Researcher: This site on a thioredoxin domain protein from Exiguobacterium mixes greasy side chains, loop backbone and charges of both signs. How does a nanobody cover such a surface while satisfying the polar groups it buries?

The target sequence is: MQPIHSSQQFDEATKDHGMVVFTTSWCPDCKRLDMYVDELVKDYPQFNWHVVDRDELPELSDAQEVRGIPSLLYYKDGVKQEHLHSANAKTEMQIRSFLDTIQA

The starting nanobody is: QLQLVETGGGLVKPGGSLRLSCVVSGFTVSEYLMAWVRQAPGKELEWVSSIDQPINYILYEDSVKGRFTISTDNAKNTLYLQMSSLKPEDTAVYYCARLNFDYFEETYWGQGTQVTVSS

Folding the sequences together gives this model.
């Protein structure tokens, strides 16, 4: 996944089928996601995969209404289309079900 | 009424040790995700270590691995941070926190304790 370190990089990442994962390095559920996220990127190449560290970009994360982590947000043409809240992103199955519903 | 009270901070020389304590009331420390977070002067908050006893998960920020140890005394409802090999860059206010990664608004903080590492 390509890291996002600024609002400008976020704007670029969300122009065309952006899948943005909001995480932090010390969140237990985020560490669990890290174990299989490379397989998700490989299995869903229709998305442009990016990651935001919520602690690095707290204002951006709040503006996107990220209230828990990990969260997966899908963007098209700079507009958020889908939002998977962390309570529903606990397992690989939950995340794959979310990704399978998105027509990119 | 939830309270988290940190103690044990102070002035210490480089290479020294301190043990921080966080006495918790209003909830059971062993049932929640607990963390130490620090803020150096003019810097952002930095997570230091966390312990999630229900799932037996302990994690450390890379710069403190091997020097700091997080633990609890469940009988005293207390969270600890044993700090050793202290460096000037460890100078910060250290906060005890109860975290919730699904609902950020359910995070609770202590008042903080100052740690100063200086010759």
């Amino acid at each position: 996944m390509q890291p996002i370190h600024s609002s400008q990089q976020f704007d670029e990442a969300t122009k065309d089928h952006g899948m943005v994962v909001f995480t932090t390095s010390w969140c237990p559920d985020c560490k669990r996601l890290d174990m299989y996220v490379d397989e998700l990127v490989k299995d869903y190449p229709q998305f442009n995969w990016h990651v935001v560290d919520r602690d690095e970009l707290p204002e951006l994360s709040d503006a996107q209404e990220v209230r828990g982590i990990p969260s997966l947000l899908y963007y098209k043409d700079g507009v958020k289309q889908e939002h998977l809240h962390s309570a529903n992103a606990k397992t690989e199955m939950q995340i794959r079900s979310f990704l399978d519903t998105i027509q990119a | 009424q939830l309270q988290l009270v940190e103690t044990g901070g102070g002035l210490v020389k480089p290479g020294g040790s301190l043990r921080l304590s966080c006495v918790v009331s209003g909830f059971t420390v062993s049932e929640y995700l607990m963390a130490w977070v620090r803020q150096a002067p003019g810097k952002e908050l930095e997570w230091v270590s966390s312990i999630d006893q229900p799932i037996n998960y302990i994690l450390y920020e890379d710069s403190v691995k091997g020097r700091f140890t997080i633990s609890t005394d469940n009988a005293k409802n207390t969270l600890y941070l044993q700090m050793s090999s202290l460096k000037p860059e460890d100078t910060a206010v250290y906060y005890c926190a109860r975290l919730n990664f699904d609902y950020f608004e359910e995070t609770y903080w202590g008042q903080g304790t100052q740690v100063t590492v200086s010759s």

Modeller: The structures and binding effects here are model predictions, so experiments might show something different. Numbering runs sequentially along each chain, without an antibody scheme.

At the start, binder Trp47, Leu59 and Leu99 gather around target Trp26, and binder Tyr57 rests on target Pro28. In CDR3, Phe101 and Phe104 make backbone hydrogen bonds with target Ile69 and Arg67, respectively. Between them, Asp102 sits near target Asp29 and Lys90, and Tyr103 touches target His85.

Researcher: Does F101V with D102Y make the nanobody bind better?

Modeller: No, predicted binding is far worse, with no reliable placement on the target. Binder Phe101 lies against target Trp26, Cys27, Pro28 and Ile69, a span valine probably cannot cover. Tyrosine at 102 also gives up the salt bridge to target Lys90. Either mutation could be responsible.

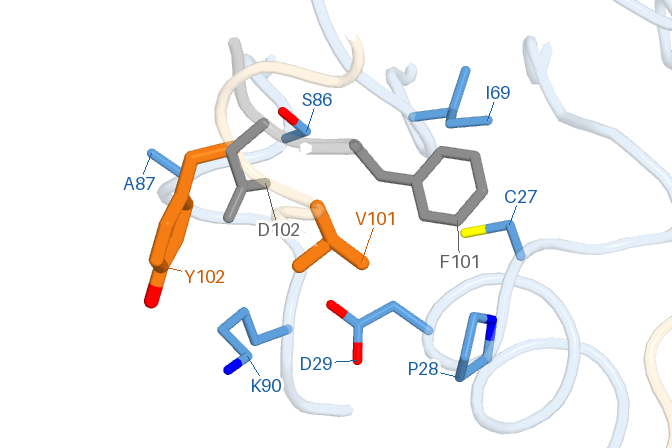
F101V and D102Y near target Pro28, Asp29, Ile69 and Lys90, with old side chains gray, new ones orange and target residues blue. Throughout, dashed lines are the polar contacts of just the one model drawn; the discussion ignores those that don't recur across predictions.

Researcher: Which way does affinity move with D102L and F104G?

Modeller: Sharply downward in the prediction, and no convincing complex forms. Binder Phe104 covers target Arg54, Arg67, Gly68 and Ile69. Glycine removes that side chain and may loosen the loop, while leucine at 102 cannot reproduce aspartate's polar bonds to target Ser86 and Lys90.

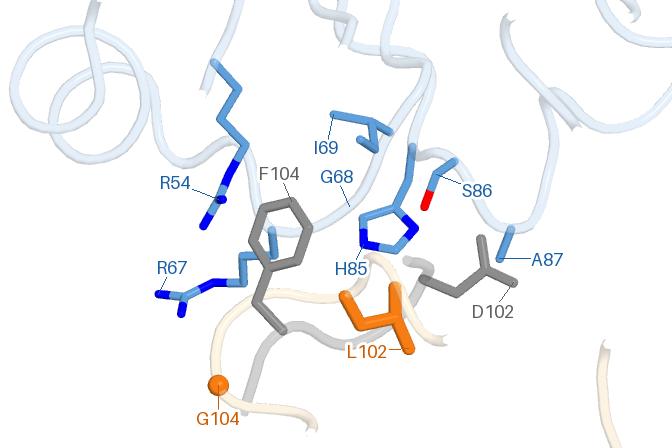
D102L and F104G beside target Arg54, Arg67, Ile69 and Ser86.

Researcher: Is Y57A with F101Y worth synthesizing for tighter binding?

Modeller: No, it is predicted to bind worse. Alanine removes the CDR2 ring that rests on target Pro28, while tyrosine keeps the ring at binder position 101 and adds a hydroxyl. The variant's placement is uncertain, and this trial cannot separate the two effects.

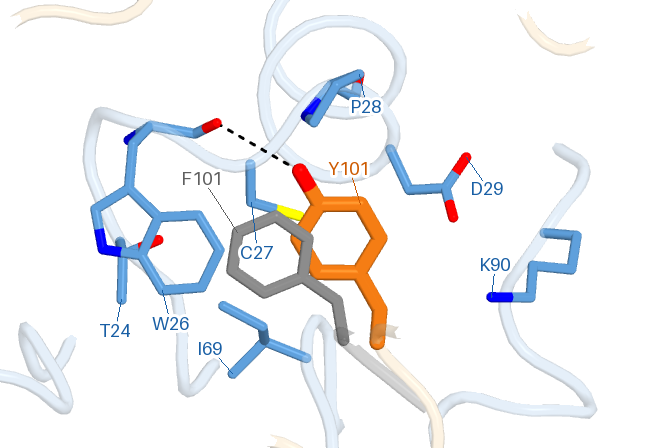
F101Y among target Trp26, Pro28, Asp29 and Ile69.

Researcher: In which direction do F101M and F104D push binding?

Modeller: Downward, as computed, with no dependable bound structure. Both binder rings that meet target Ile69 are replaced. Methionine is greasy but flexible, and aspartate is costly to strip of water, so I infer lost packing that the nearby target arginines do not make up for.

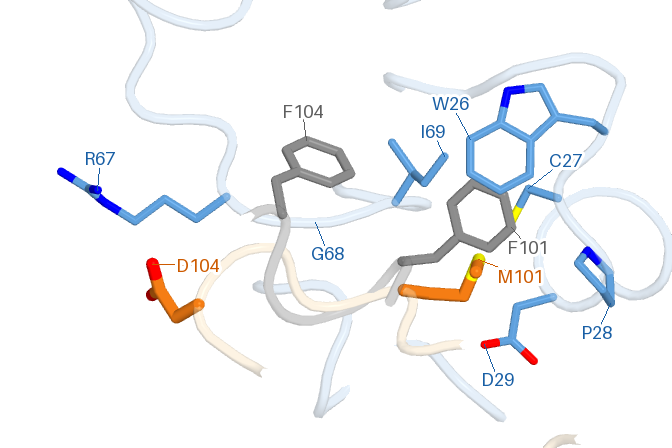
F101M and F104D with target Trp26, Pro28, Arg67 and Ile69.

Researcher: Does F101Y with D102R improve binding?

Modeller: Yes, predicted binding rises greatly, and this becomes the parent sequence. Binder Tyr101 keeps the old ring's contacts and backbone bond while adding a hydrogen bond to target Asp29. Binder Asp102 puts a negative charge near that same aspartate, whereas Arg102 forms a salt bridge with it, despite lying near the target's positive Arg32 and Lys90.

Both mutations plausibly help by complementing target Asp29, but neither is isolated. Elsewhere, binder Leu33 gains contact with target Trp26, and binder Leu59 loses target Lys31.

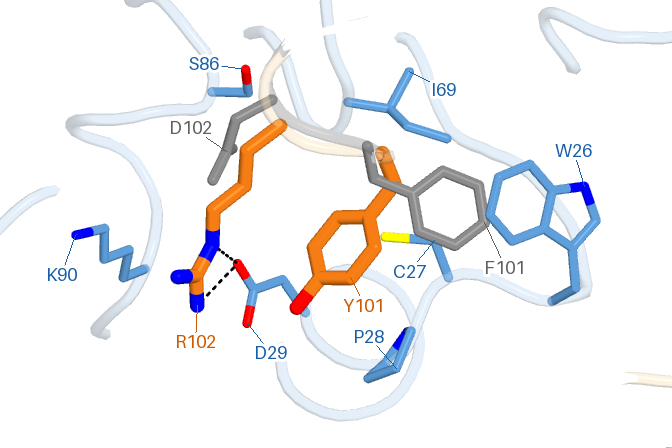
F101Y and D102R beside target Trp26, Asp29, Ser86 and Lys90.

Researcher: Where does affinity go with D52I and L99Q?

Modeller: Far below the parent sequence in the prediction, without a settled binding mode. Glutamine puts a polar amide where binder Leu99 meets target Trp26, which probably suits the indole less well. Binder Asp52 only grazes target Pro28, so contacts say little about its share.

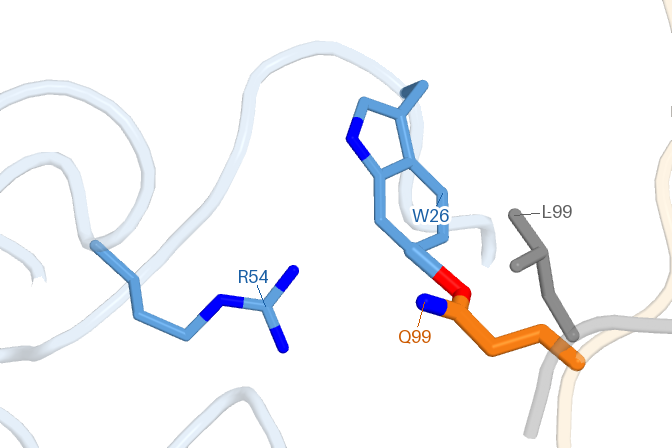
L99Q near target Trp26 and Arg54.

Researcher: Would L33V with Y101R be worth making?

Modeller: No, expected binding is much weaker, and no trustworthy complex emerges. Valine shortens the CDR1 side chain that reaches target Trp26. Arginine at binder position 101 could in principle pair with target Asp29, but probably replaces the ring's broad packing poorly.

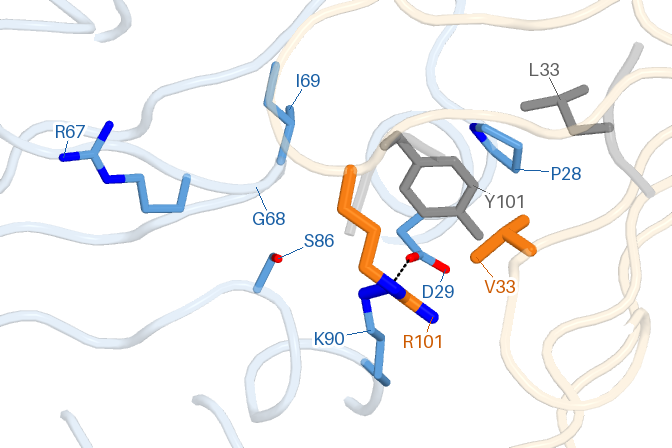
L33V and Y101R with target Pro28, Asp29 and Ile69.

Researcher: Which way do Y57F and Y101A push binding?

Modeller: Steeply downward, the prediction says, leaving the orientation unresolved. Binder position 57 loses only a hydroxyl, while 101 loses both its ring and its hydrogen bond to target Asp29. I suspect the larger deletion, though the hydroxyl may matter too.

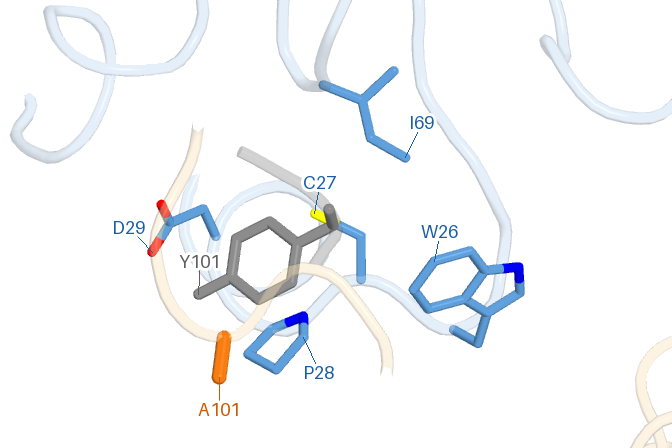
Y101A, laid onto the parent's pose, beside target Trp26, Pro28, Asp29 and Ile69.

Researcher: Do L33W and F104M give a better binder?

Modeller: No, modelled binding is far worse, with no credible docking. Tryptophan may crowd the space where binder Leu33 meets target Trp26. Methionine trades the flat ring at binder position 104 for a flexible chain, which may lie less securely along target Arg67 to Ile69.

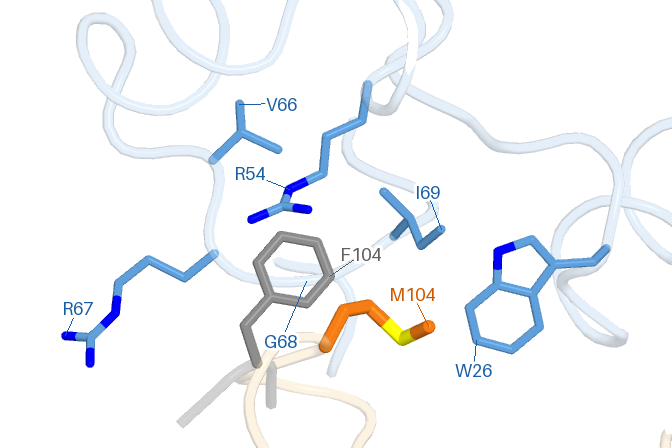
F104M against target Arg54, Val66, Arg67 and Ile69.

Researcher: How does affinity move with Y57D and F104K?

Modeller: Strongly downward by prediction, and the binder finds no definite position. Both mutations swap a packing ring for a charge. Aspartate offers target Pro28 little nonpolar surface, and lysine would approach target Arg54 and Arg67, where repulsion is plausible.

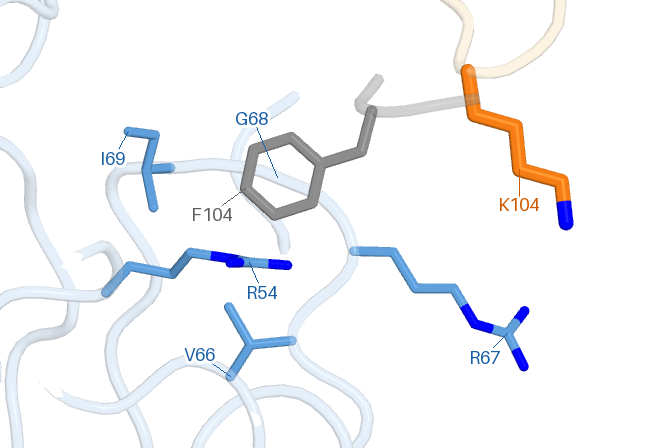
F104K, overlaid on the parent's pose, near target Arg54, Arg67 and Ile69.

Researcher: Is S50T with F104L worth synthesizing?

Modeller: Yes, likely: predicted binding improves, and both mutations enter the parent sequence. Binder Leu104 keeps the packing partners of phenylalanine and the backbone bond to target Arg67. In CDR2, Thr50 only brushes target Trp26, as serine does.

Elsewhere, binder Leu33 reaches target Pro28, and binder Tyr57 gains a hydrogen bond to the target's Trp26 backbone. Binder Arg102 is no longer close to target Arg32, though binder Tyr101 loses its hydrogen bond to target Asp29 and binder Tyr103 loses contact with target Ala87. The gain may come from this resettling.

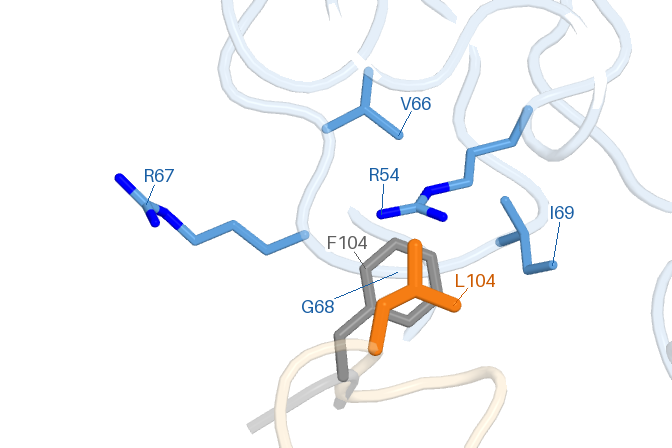
F104L beside target Arg54, Arg67, Gly68 and Ile69.

Researcher: In which direction do I55V and Y101E push binding?

Modeller: Far downward in the model, and the binder shifts. Its CDR2 Ile55 touches target Pro28, whereas valine makes no lasting contact. Binder Glu101 keeps the backbone bond to target Ile69, but leaves target Trp26 and brings negative charge beside target Asp29.

Binder Leu104 now reaches target Trp26, but binder Tyr57 loses its hydrogen bond there, and binder Arg102 loses its bonds to target Asp29 and Ser86. Repulsion and reduced packing may both contribute.

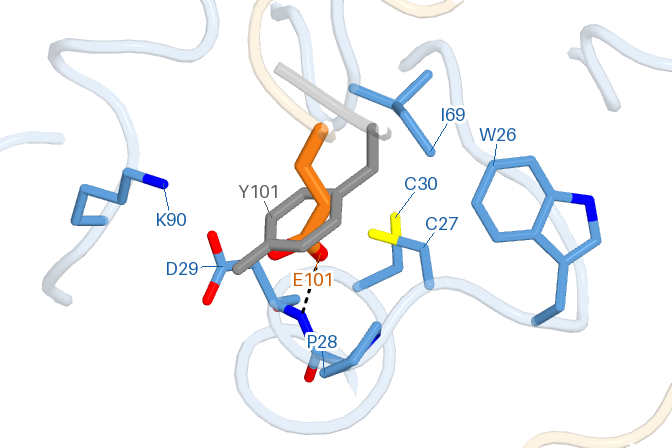
Y101E among target Trp26, Pro28, Asp29 and Ile69.

Researcher: Does L104F alone make it bind better?

Modeller: Yes, computed binding goes up, and the parent sequence takes Phe104. The ring retains leucine's contacts and adds target Val66, while binder Tyr103 regains target Ala87. Phenylalanine seems to fill this stretch more completely. That also points to S50T as the helpful half of its pairing with F104L, although threonine's own contacts do not explain why.

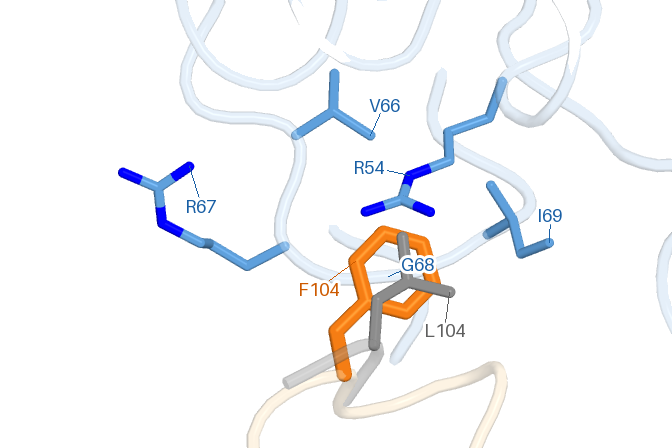
L104F against target Arg54, Val66, Arg67 and Ile69.

Researcher: Which way does affinity move with Y57F and R102D?

Modeller: A long way down, as predicted. Binder Phe57 still touches target Pro28 and Lys31, but loses the packing and hydrogen bond at target Trp26. Binder Asp102 gains a salt bridge to target Lys90 while facing target Asp29 with a like charge. The new bridge apparently cannot offset the combined losses.

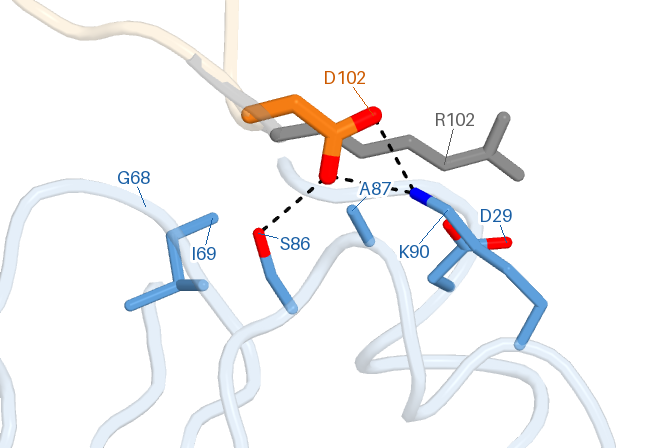
R102D near target Asp29, Ser86 and Lys90.

Researcher: Is Y101F with R102D worth making for tighter binding?

Modeller: No, it is expected to bind far worse. Binder Phe101 keeps most of its packing but no longer reaches target Asp29, and Asp102 again exchanges a bridge with that residue for one with target Lys90. Binder Leu33, Tyr103 and Phe104 lose target Trp26, Ala87 and Val66, respectively. This supports the inference that engaging target Asp29 matters.

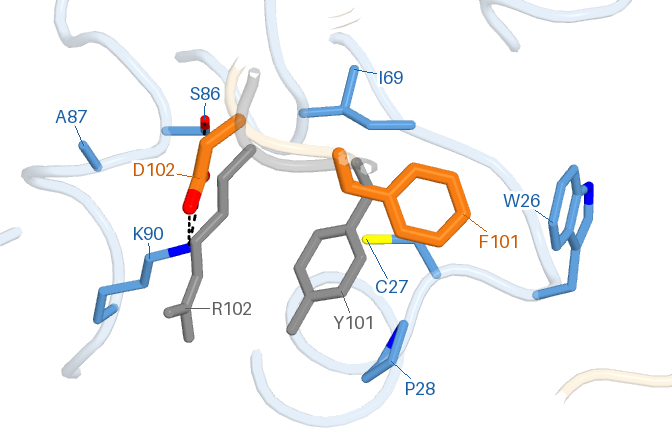
Y101F and R102D with target Trp26, Ile69, Ser86 and Lys90.

Researcher: Where does D52S push binding?

Modeller: Sharply downward in the prediction, with no well-defined complex. Binder Asp52 makes only glancing contact with target Pro28, so the interface contacts do not explain it. The aspartate might support the shape of the binder's loops, but that is conjecture.

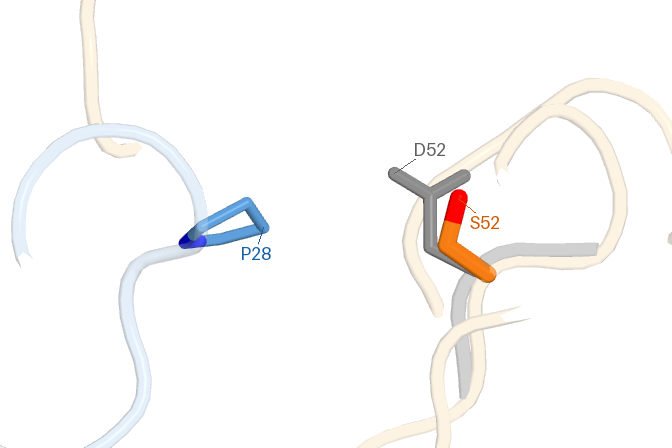
D52S, placed on the parent's pose, near target Pro28.

Researcher: Do L33W and F104Y strengthen binding?

Modeller: No, predicted binding is much poorer, and the arrangement is uncertain. Binder Leu33 fits against target Trp26 and Pro28, where tryptophan may be too bulky. Tyrosine adds a hydroxyl at binder position 104 that might lack a partner. Neither mutation appears alone, so the cause stays open.

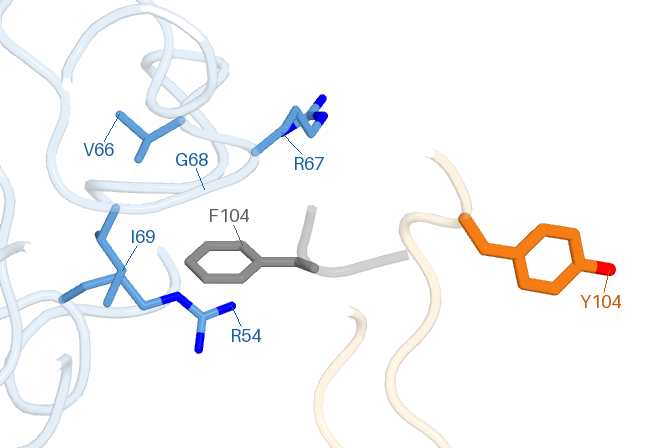
F104Y beside target Arg54, Val66, Arg67 and Ile69.

Researcher: Which design ranks highest overall?

Modeller: The one carrying S50T, F101Y and D102R, with Phe104 as at the start. It is predicted to bind far better than the starting nanobody, with a confidently modelled interface.

Its sequence is: QLQLVETGGGLVKPGGSLRLSCVVSGFTVSEYLMAWVRQAPGKELEWVSTIDQPINYILYEDSVKGRFTISTDNAKNTLYLQMSSLKPEDTAVYYCARLNYRYFEETYWGQGTQVTVSS

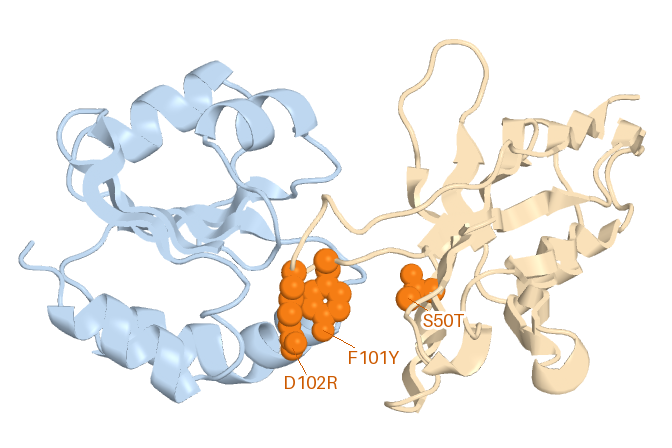
The whole final complex, with the target pale blue, the binder pale orange and the side chains changed by S50T, F101Y and D102R as orange spheres.

Researcher: What does this target want from a binder?

Modeller: The predictions favor a CDR3 that bonds to the backbone of target Ile69 and Arg67 while laying rings over the adjoining surface. On the binder, that means tyrosine at 101 together with arginine at 102, both meeting target Asp29, and phenylalanine at 104, where leucine serves less well.

They also favor a nonpolar wrap around target Trp26 and Pro28, supplied by binder Leu33, Trp47, Ile55, Tyr57, Leu59 and Leu99, with Tyr57 adding a hydrogen bond. Binder Thr50 and Asp52 are each preferred over serine despite scarcely meeting the target.

The predictions disfavor variants with small or charged residues at binder positions 57, 101 or 104, aspartate in place of Arg102, tryptophan at 33, or glutamine at 99. Those warnings come from paired mutations, so they are firmer for the combinations than for any single residue.